# A nanobody against an Aha1-like domain: reading the interface one mutation at a time

The target is an Activator of Hsp90 ATPase homologue 1/2-like C-terminal domain-containing protein from Alphaproteobacteria, or possibly one domain of it.

Target sequence: MLKPIDLIFERDIRASLATVWACLTDPKLIAQWFFAVDFKPLVGHRFRISGEAVPGWRGWTEVEVLEIVAPTHMAWSFDCADKAPAGRVVFSLQQHVGFVRLVLTHNGQVPATTLRLLGAGWEEYTGNLRTLAETL

Starting binder, a 120-residue nanobody: QLQLVESGGGLVQPGGSLRLSCEASGFTFSPYTMAWYRQAPGKQRELVAFIDKDGYAAYADSVKGRFTISRDNAKNTVYLQMNSLRPEDTAIYYCAKFRHAAKTDDYNYWGKGTPVTVSS

In silico complex, binder last:
């Protein structure tokens, strides 16, 4: 049985917009907060996120880059579970005085255990992204 | 200082039971997904079970139906009830924040673990 994904994460990051955007689009930096992936900042580019299978995740996710408006917007399709439609992940950056606000949204449908993993995973990964960006 | 202290391991016969405990100090674990891992000699650490902040639990196939993870946020403690133990459950058991194989910084602690031996 599929559950709706309606996840939102927000991080205020004390780094330049260029630094945060690099963390989202440079595969050497992506590997430090997320996964080692064959990322390219090109609409239509596809890559696979791979790891150890665990309860609720088959061990890979197929991703397509759907939208890029550098340096503030990127959207992915996110196919992380069998027999579920691909979800949509959106990264949005907004410059503020003294920090950049990252908003990550993830919408779609997945099995219940997968939804719990996505929530815990994005919480961890967006925290790691902030820490990385603030130390570059 | 962040600490995770596992306890409750021991020597037990096949078919027996043990209850492991993990107490955290130096941080409040209530907002986090917590997990039990195990490592047998010569093998990599593997996930046994996780429990999210709301008490939703999931298990590796090898332990499903035999092990139960639970948490008591007031005591900053996570438990693993292990029933119907088998020789292949022999390992050192560790608790930690659940990790998705990404690099981590502030929460990359492992305690000493608690050894479990299942033998005749």
């Amino acid at each position: 049985m599929l559950k709706p994904i309606d996840l939102i994460f927000e991080r205020d990051i004390r780094a330049s917009l260029a630094t945060v955007w690099a963390c989202l689009t440079d595969p050497k930096l992506i590997a430090q907060w997320f996964f080692a992936v064959d990322f390219k900042p090109l609409v239509g580019h596809r890559f696979r996120i791979s790891g150890e299978a665990v309860p609720g995740w088959r061990g890979w996710t197929e991703v397509e880059v759907l939208e890029i408006v550098a340096p503030t917007h990127m959207a992915w399709s996110f196919d992380c579970a069998d027999k579920a439609p691909a979800g949509r992940v959106v990264f949005s950056l907004q410059q503020h005085v003294g920090f950049v606000r990252l908003v990550l949204t993830h919408n779609g449908q997945v099995p219940a255990t997968t939804l719990r993993l996505l929530g815990a995973g994005w919480e961890e990964y967006t925290g790691n992204l902030r820490t990385l960006a603030e130390t570059l | 200082q962040l600490q995770l202290v596992e306890s409750g391991g021991g020597l037990v016969q096949p078919g027996g039971s043990l209850r492991l405990s993990c107490e955290a100090s130096g941080f409040t674990f209530s907002p986090y997904t917590m997990a039990w891992y195990r490592q047998a000699p010569g093998k990599q650490r593997e996930l046994v079970a996780f429990i999210d902040k709301d008490g939703y639990a999931a298990y590796a196939d090898s332990v499903k139906g035999r092990f139960t993870i639970s948490r008591d946020n007031a005591k900053n403690t996570v438990y693993l009830q292990m029933n119907s133990l088998r020789p292949e459950d022999t390992a050192i058991y560790y608790c930690a924040k659940f990790r998705h194989a990404a690099k981590t910084d502030d929460y990359n602690y492992w305690g000493k673990g608690t050894p479990v031996t299942v033998s005749s």

Numbering is sequential along each chain, with no antibody scheme. The target site combines a helix carrying Thr113, Arg116, Leu117 and Tyr125 with neighbouring strands and loops, including the loop bearing Val54 and Pro55.

At the start, the binder's CDR2 forms salt bridges to target Arg116 through Asp52 and Asp54, and hydrogen bonds to target Thr113 through Tyr56. Binder Leu47, Phe50 and Phe98 together cover target Val54, Pro55 and Leu117, while His100 in CDR3 lies against the helix. All structures and outcomes here are computed predictions, not laboratory measurements. Each mutant is compared with the parent, the best design so far.

## 1. Thr33→Pro

When Thr33→Pro is applied, binding is predicted to weaken greatly. This CDR1 threonine only grazes target Ala120, yet the mutant cannot be placed reliably on the target. Proline restricts the backbone and lacks an amide hydrogen, so it may distort the binder itself.

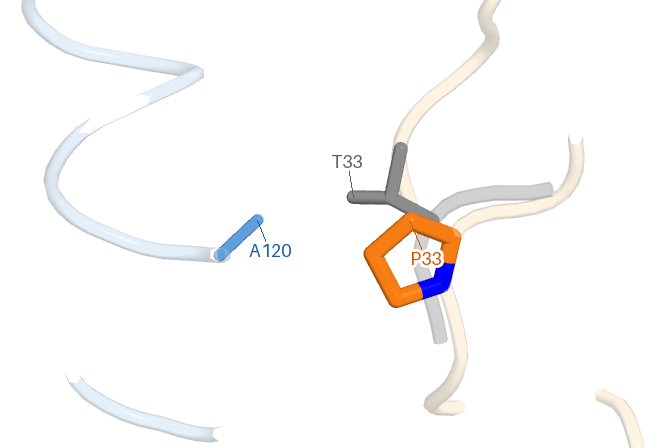
Thr33→Pro laid onto the parent's pose near target Ala120, with the old side chain gray, the new one orange and target residues blue. Here and below, any dashes link polar atoms that lie close in one sampled model; the text goes by what most predictions agree on, which may be fewer bonds.

## 2. Ala101→Met

In the Ala101→Met mutant, predicted recognition of the target is improved over the parent. The CDR3 alanine has no consistent partner, whereas methionine reaches target Phe35, Trp57 and Leu118, probably filling a hydrophobic hollow. Nearby, binder Ala102 gains a backbone hydrogen bond with target Glu52 and binder Lys103 meets target Gly51, although binder His100 stops packing against target Tyr125. This mutant becomes the parent.

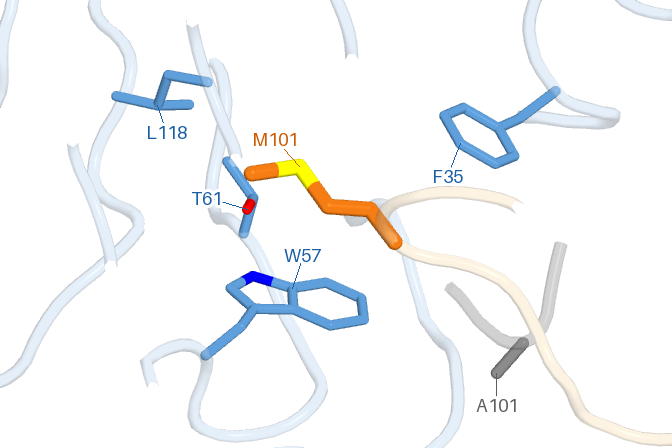
Ala101→Met with target Phe35, Trp57, Thr61 and Leu118, the old binder laid onto the new pose.

## 3. Tyr56→Ile

Tyr56→Ile gives a large loss of predicted affinity. The CDR2 tyrosine hydrogen bonds to target Thr113 and rests against both Thr113 and Arg116. With isoleucine, no dependable binding arrangement emerges. A short, branched side chain presumably replaces neither the ring nor its hydroxyl.

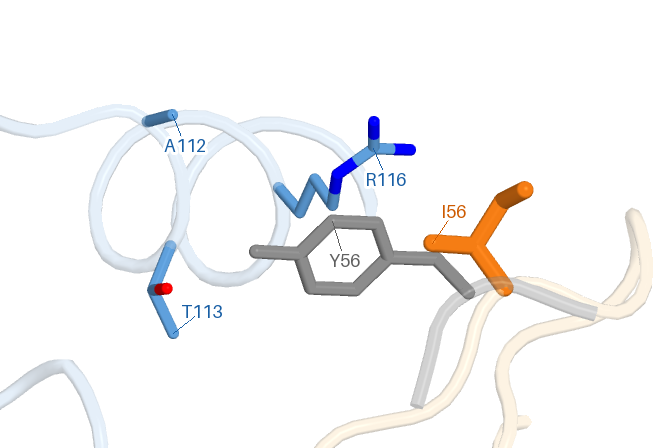
Tyr56→Ile beside target Ala112, Thr113 and Arg116.

## 4. Asp52→Glu

Put simply, Asp52→Glu is expected to make this binder stick far less tightly. The CDR2 aspartate forms a salt bridge with target Arg116, while the mutant's placement is uncertain. Since the charge is unchanged, the likely problem is the extra methylene in a closely spaced pairing.

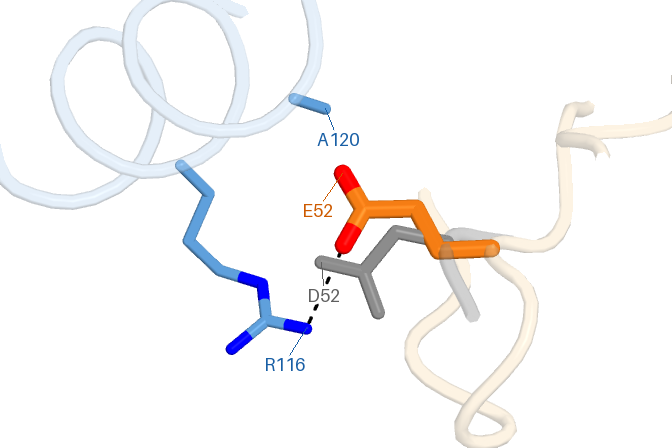
Asp52→Glu beside target Arg116 and Ala120.

## 5. Ala102→Asp

When it comes to Ala102→Asp, modelled binding gets worse. This CDR3 position loses its backbone hydrogen bond with target Glu52, and aspartate finds no lasting partner. The binder shifts: its Phe50 gains target Thr113, but its His100, Met101 and Lys103 lose interactions with target Tyr125, Trp57 and Gly51, respectively. Repulsion from Glu52 is a plausible cause.

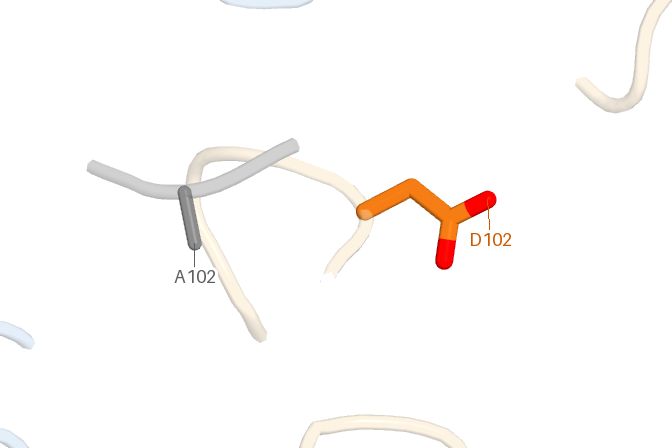
Ala102→Asp, with the old binder laid onto the new pose and no target residue close enough to draw.

## 6. Tyr56→Phe

In the Tyr56→Phe mutant, the computed bond with the target is weaker than in the parent. The ring still lies against target Thr113 and Arg116, but the hydrogen bond to Thr113 is gone. The penalty is milder than with isoleucine, suggesting that ring and hydroxyl each contribute.

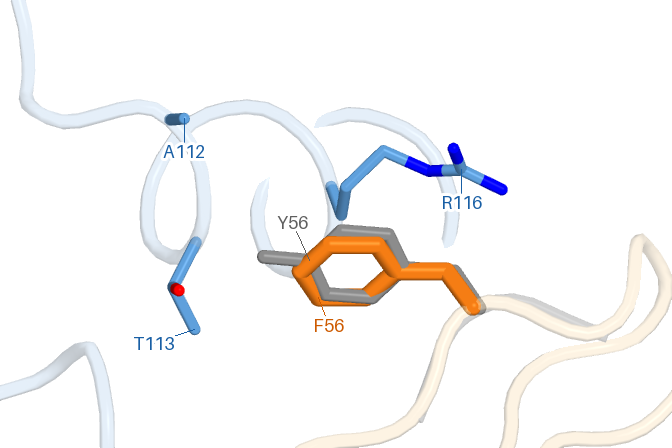
Tyr56→Phe beside target Ala112, Thr113 and Arg116.

## 7. Lys103→Ser

When Lys103→Ser is applied, the hold on the target is expected to weaken. The CDR3 lysine leans on target Gly51, while serine only brushes Gly51 and Glu52. Both reach and a positive charge may be useful beside this acidic loop.

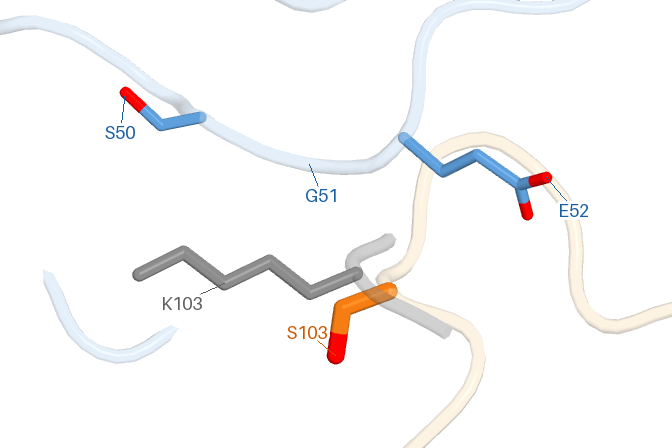
Lys103→Ser beside target Ser50, Gly51 and Glu52.

## 8. Thr104→Arg

In the Thr104→Arg mutant, predicted recognition is better than in the parent. Old and new CDR3 side chains both sit against target Glu52, and binder Lys103 loses its contact with target Gly51. Packing alone does not explain the gain, but attraction between arginine and glutamate could. Arg104 joins Met101 in the parent.

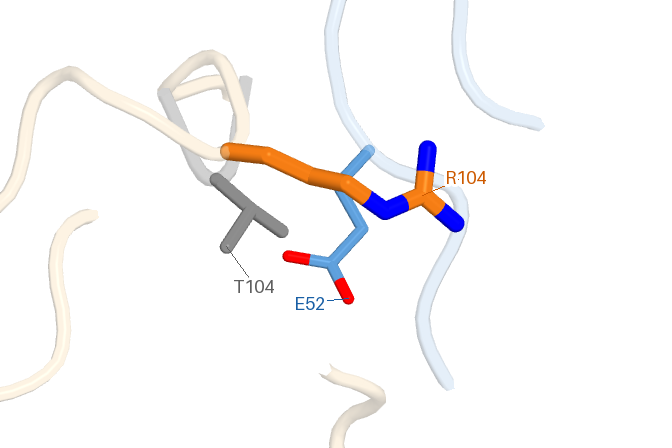
Thr104→Arg beside target Glu52.

## 9. Arg99→Phe

Arg99→Phe brings a loss of predicted affinity. In this parent, the CDR3 arginine only skims target Phe34, Phe35, Glu124 and Tyr125. Phenylalanine settles against Glu124, and binder Met101 loses target Phe78. A nonpolar ring is probably a poorer neighbour for glutamate than a positive side chain is.

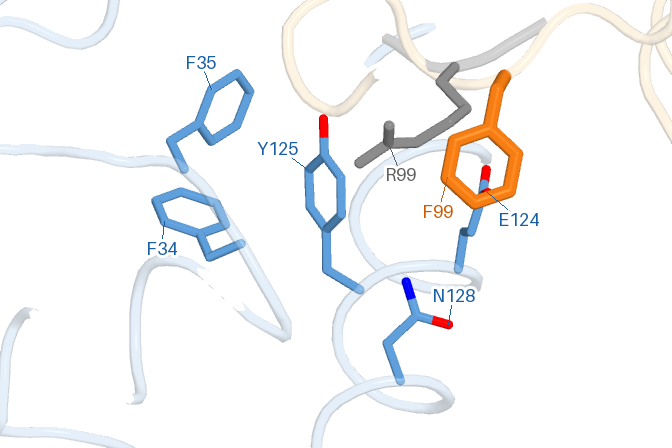
Arg99→Phe among target Phe34, Phe35, Glu124, Tyr125 and Asn128.

## 10. Arg104→Lys

Put simply, Arg104→Lys is predicted to make the binder stick less tightly. Lysine keeps both the charge and the contact with target Glu52. Meanwhile, binder Met101 trades target Phe35 and Phe78 for Leu117 and Leu118. Charge alone seems insufficient, and arginine's broad guanidinium group may position the loop better.

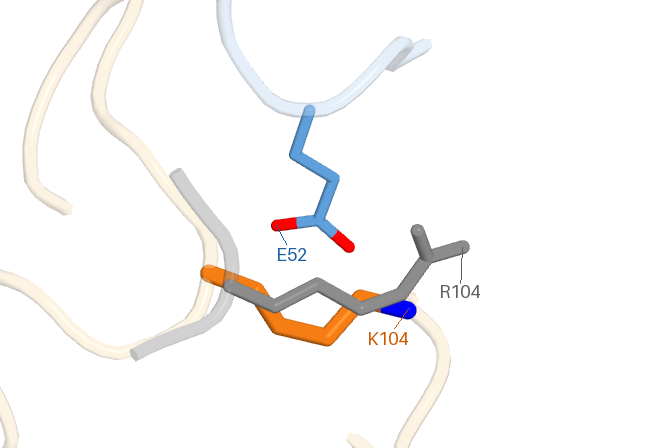
Arg104→Lys beside target Glu52.

## 11. His100→Phe

Now, with His100→Phe, modelled binding gets much better. This CDR3 position keeps its contacts with target Trp57 and Leu117 and its backbone hydrogen bond to Tyr125, and adds target Leu118. Binder Arg99 also gains a hydrogen bond to the backbone of target Phe34 and packs against Tyr125. A nonpolar ring likely suits this hydrophobic patch better than polar histidine. Phe100 is carried forward with Met101 and Arg104.

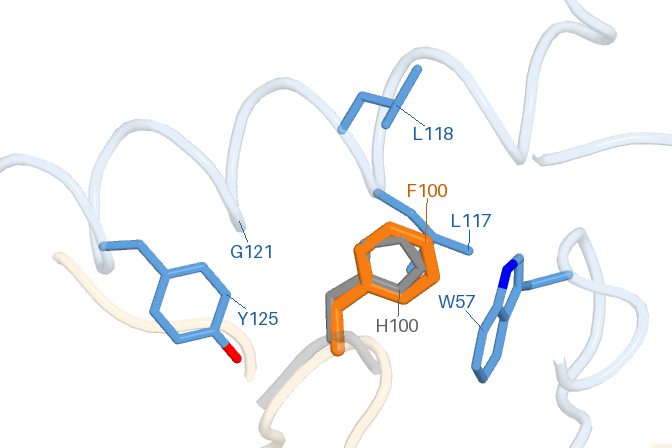
His100→Phe among target Trp57, Leu117, Leu118, Gly121 and Tyr125.

## 12. Thr33→Trp

In the Thr33→Trp mutant, the predicted bond with the target is far weaker than in the parent. Where threonine scarcely reaches target Ala120, tryptophan presses on Arg116, Leu117 and Ala120. Binder Phe100 gains target Gly121, but binder Leu47 loses target Val54, binder Lys97 its salt bridge to target Glu124, and binder Arg99 its hydrogen bond to target Phe34. The bulky ring may act as a wedge, making local contacts at the expense of others.

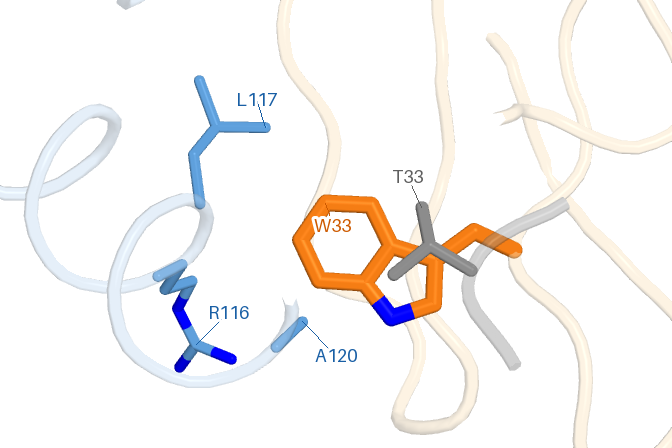
Thr33→Trp beside target Arg116, Leu117 and Ala120.

## 13. Met101→Leu

When Met101→Leu is applied, binding is expected to weaken sharply. Methionine now nestles among target Phe34, Phe35, Ile49, Trp57 and Phe78. Leucine engages only target Tyr125, through packing and a backbone hydrogen bond. Binder Arg99 loses its bond to Phe34 and its packing against Tyr125, and binder Lys103 loses a hydrogen bond to the backbone of target Ser50. The pocket appears to need a long, flexible chain, which branched leucine cannot supply.

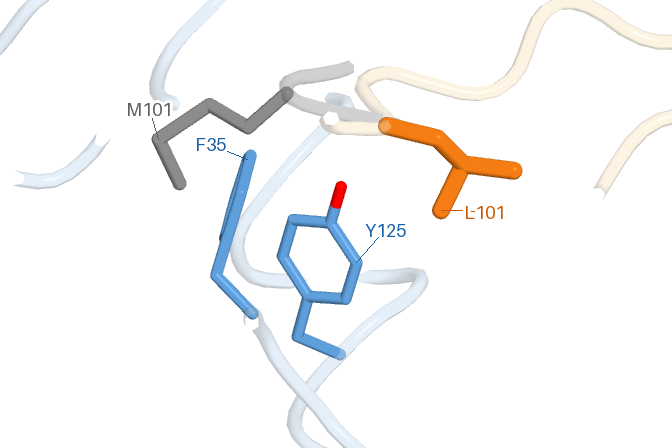
Met101→Leu with target Phe35 and Tyr125, the old binder laid onto the new pose.

## 14. Arg99→Tyr

In the Arg99→Tyr mutant, computed recognition is much poorer than in the parent. Arginine hydrogen bonds to target Tyr125 and the Phe34 backbone, and lies against target Phe35 and Tyr125. Tyrosine merely grazes target Glu124.

Binder Lys97 loses its salt bridge, binder Phe100 loses target Leu118, and binder Phe50 swaps target Pro55 for Thr113. A new hydrogen bond from binder Tyr107 to the backbone of target Gln32 apparently cannot compensate.

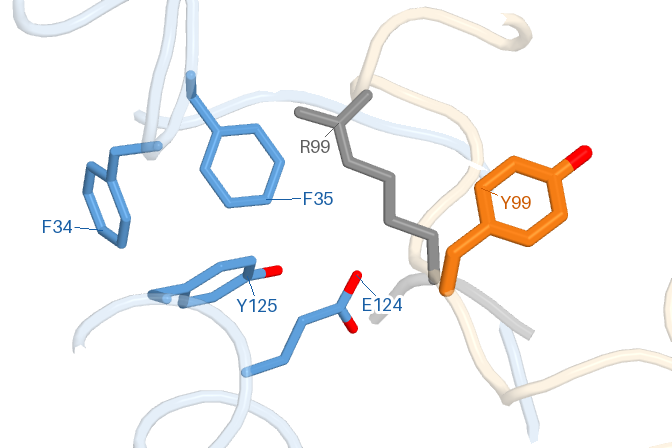
Arg99→Tyr among target Phe34, Phe35, Glu124 and Tyr125.

## 15. Tyr56→Leu

Tyr56→Leu produces a large drop in predicted affinity. Leucine still touches target Arg116 but gives up both the packing and the hydrogen bond at target Thr113. Taken with isoleucine and phenylalanine, this suggests that hydrophobicity cannot stand in for a flat aromatic ring here.

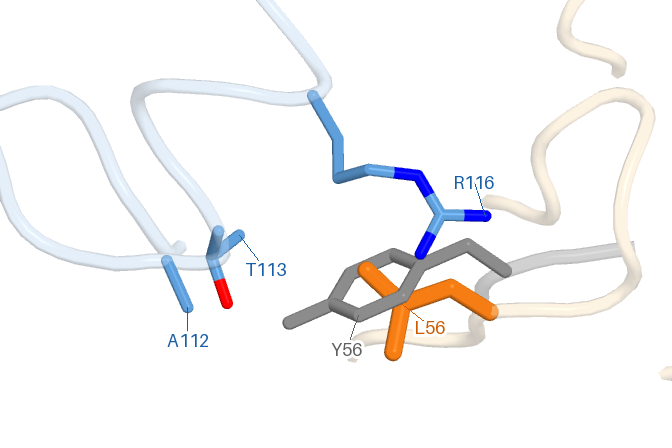
Tyr56→Leu beside target Ala112, Thr113 and Arg116.

## 16. Ala58→Leu

Put simply, Ala58→Leu is predicted to make the binder stick far less tightly. The CDR2 alanine sits just within reach of target Pro55 and Thr113. Leucine contacts Thr113, but binder Tyr56 loses its hydrogen bond there, and binder Leu47 and Phe50 both leave Pro55. The added bulk probably crowds out its neighbours' interactions.

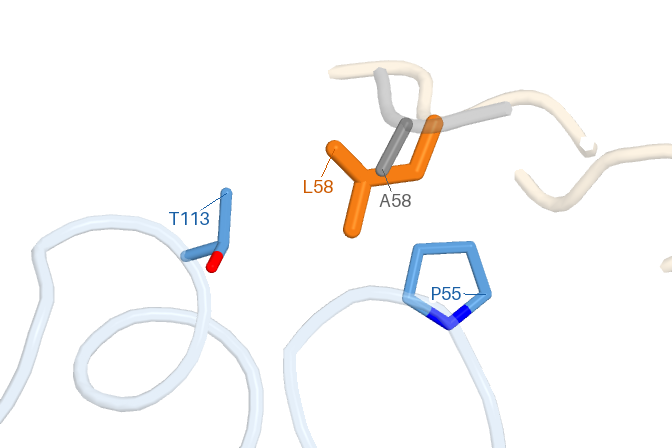
Ala58→Leu beside target Pro55 and Thr113.

## 17. Phe50→Tyr

When it comes to Phe50→Tyr, modelled binding stays about where it was. The CDR2 ring keeps target Pro55 and Leu117, adds Val54, and hydrogen bonds to the Pro55 backbone. The cost of taking a hydroxyl out of water may offset these additions. The parent keeps Phe50.

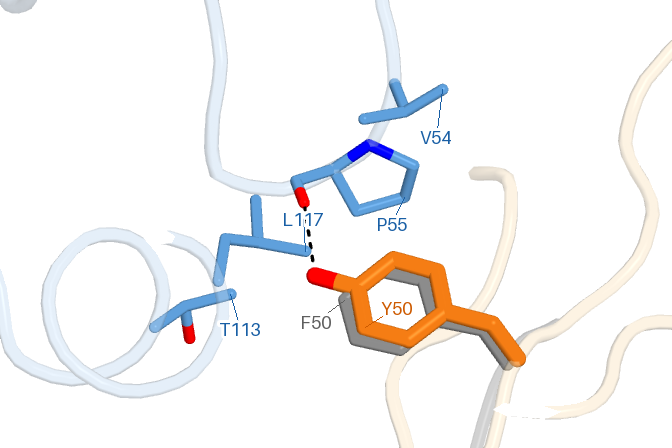
Phe50→Tyr among target Val54, Pro55, Thr113 and Leu117.

## 18. Arg99→Leu

In the Arg99→Leu mutant, the expected bond with the target is weaker than in the parent. Leucine rests against target Glu124, giving up arginine's interactions with target Phe34, Phe35 and Tyr125. Along CDR3, Met101 loses target Phe34, while Ala102 and Lys103 lose their hydrogen bonds to target Glu52 and Ser50. Arginine may therefore help seat the whole loop.

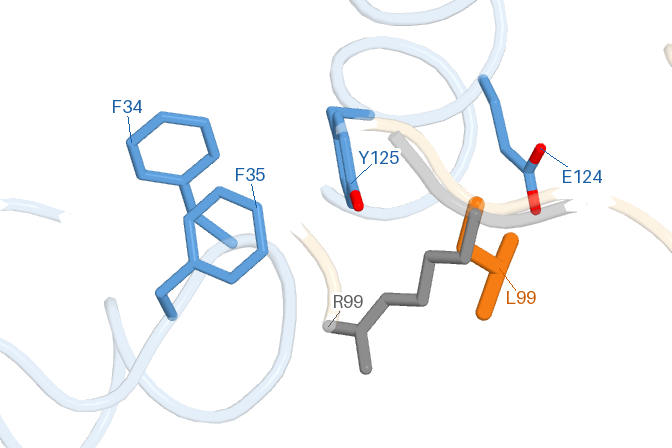
Arg99→Leu among target Phe34, Phe35, Glu124 and Tyr125.

## What this target wants from a binder

The best design is His100→Phe + Ala101→Met + Thr104→Arg. It is predicted to bind far better than the start, and its interface is modelled with confidence.

Final sequence: QLQLVESGGGLVQPGGSLRLSCEASGFTFSPYTMAWYRQAPGKQRELVAFIDKDGYAAYADSVKGRFTISRDNAKNTVYLQMNSLRPEDTAIYYCAKFRFMAKRDDYNYWGKGTPVTVSS

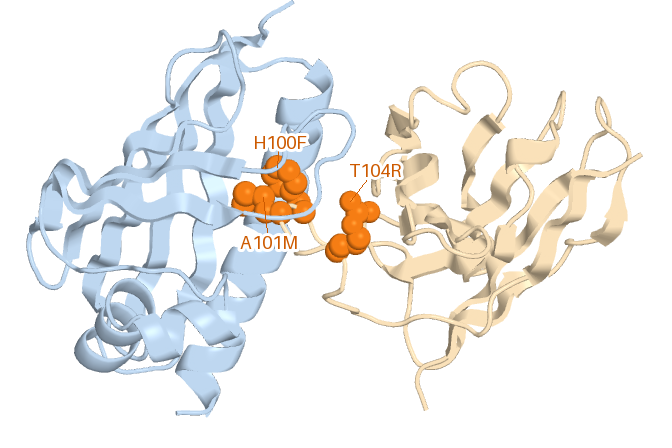
The final complex, with the target pale blue, the binder pale orange and side chains that differ from the start as orange spheres.

In CDR3, the predictions favor a hydrophobic centre: phenylalanine at 100 against target Trp57, Leu117 and Leu118, and flexible methionine at 101 in the largely aromatic pocket. Positive side chains flank it. Lys97 pairs with target Glu124, Arg99 bonds to target Phe34 and Tyr125, Lys103 reaches the backbone of target Ser50, and Arg104 forms a salt bridge with target Glu52.

In CDR2, they favor a short acid at 52, which joins Asp54 at target Arg116, and tyrosine at 56 for target Thr113. Either phenylalanine or tyrosine serves at 50, covering target Pro55 and Leu117 alongside binder Leu47 and Phe98.

The predictions disfavor proline or tryptophan at 33, leucine's bulk at 58, aspartate at 102, serine at 103, and aromatic or aliphatic replacements for Arg99. Even conservative swaps at 52, 56, 101 and 104 lower predicted affinity, so shape and hydrogen bonding appear to matter alongside charge and hydrophobicity.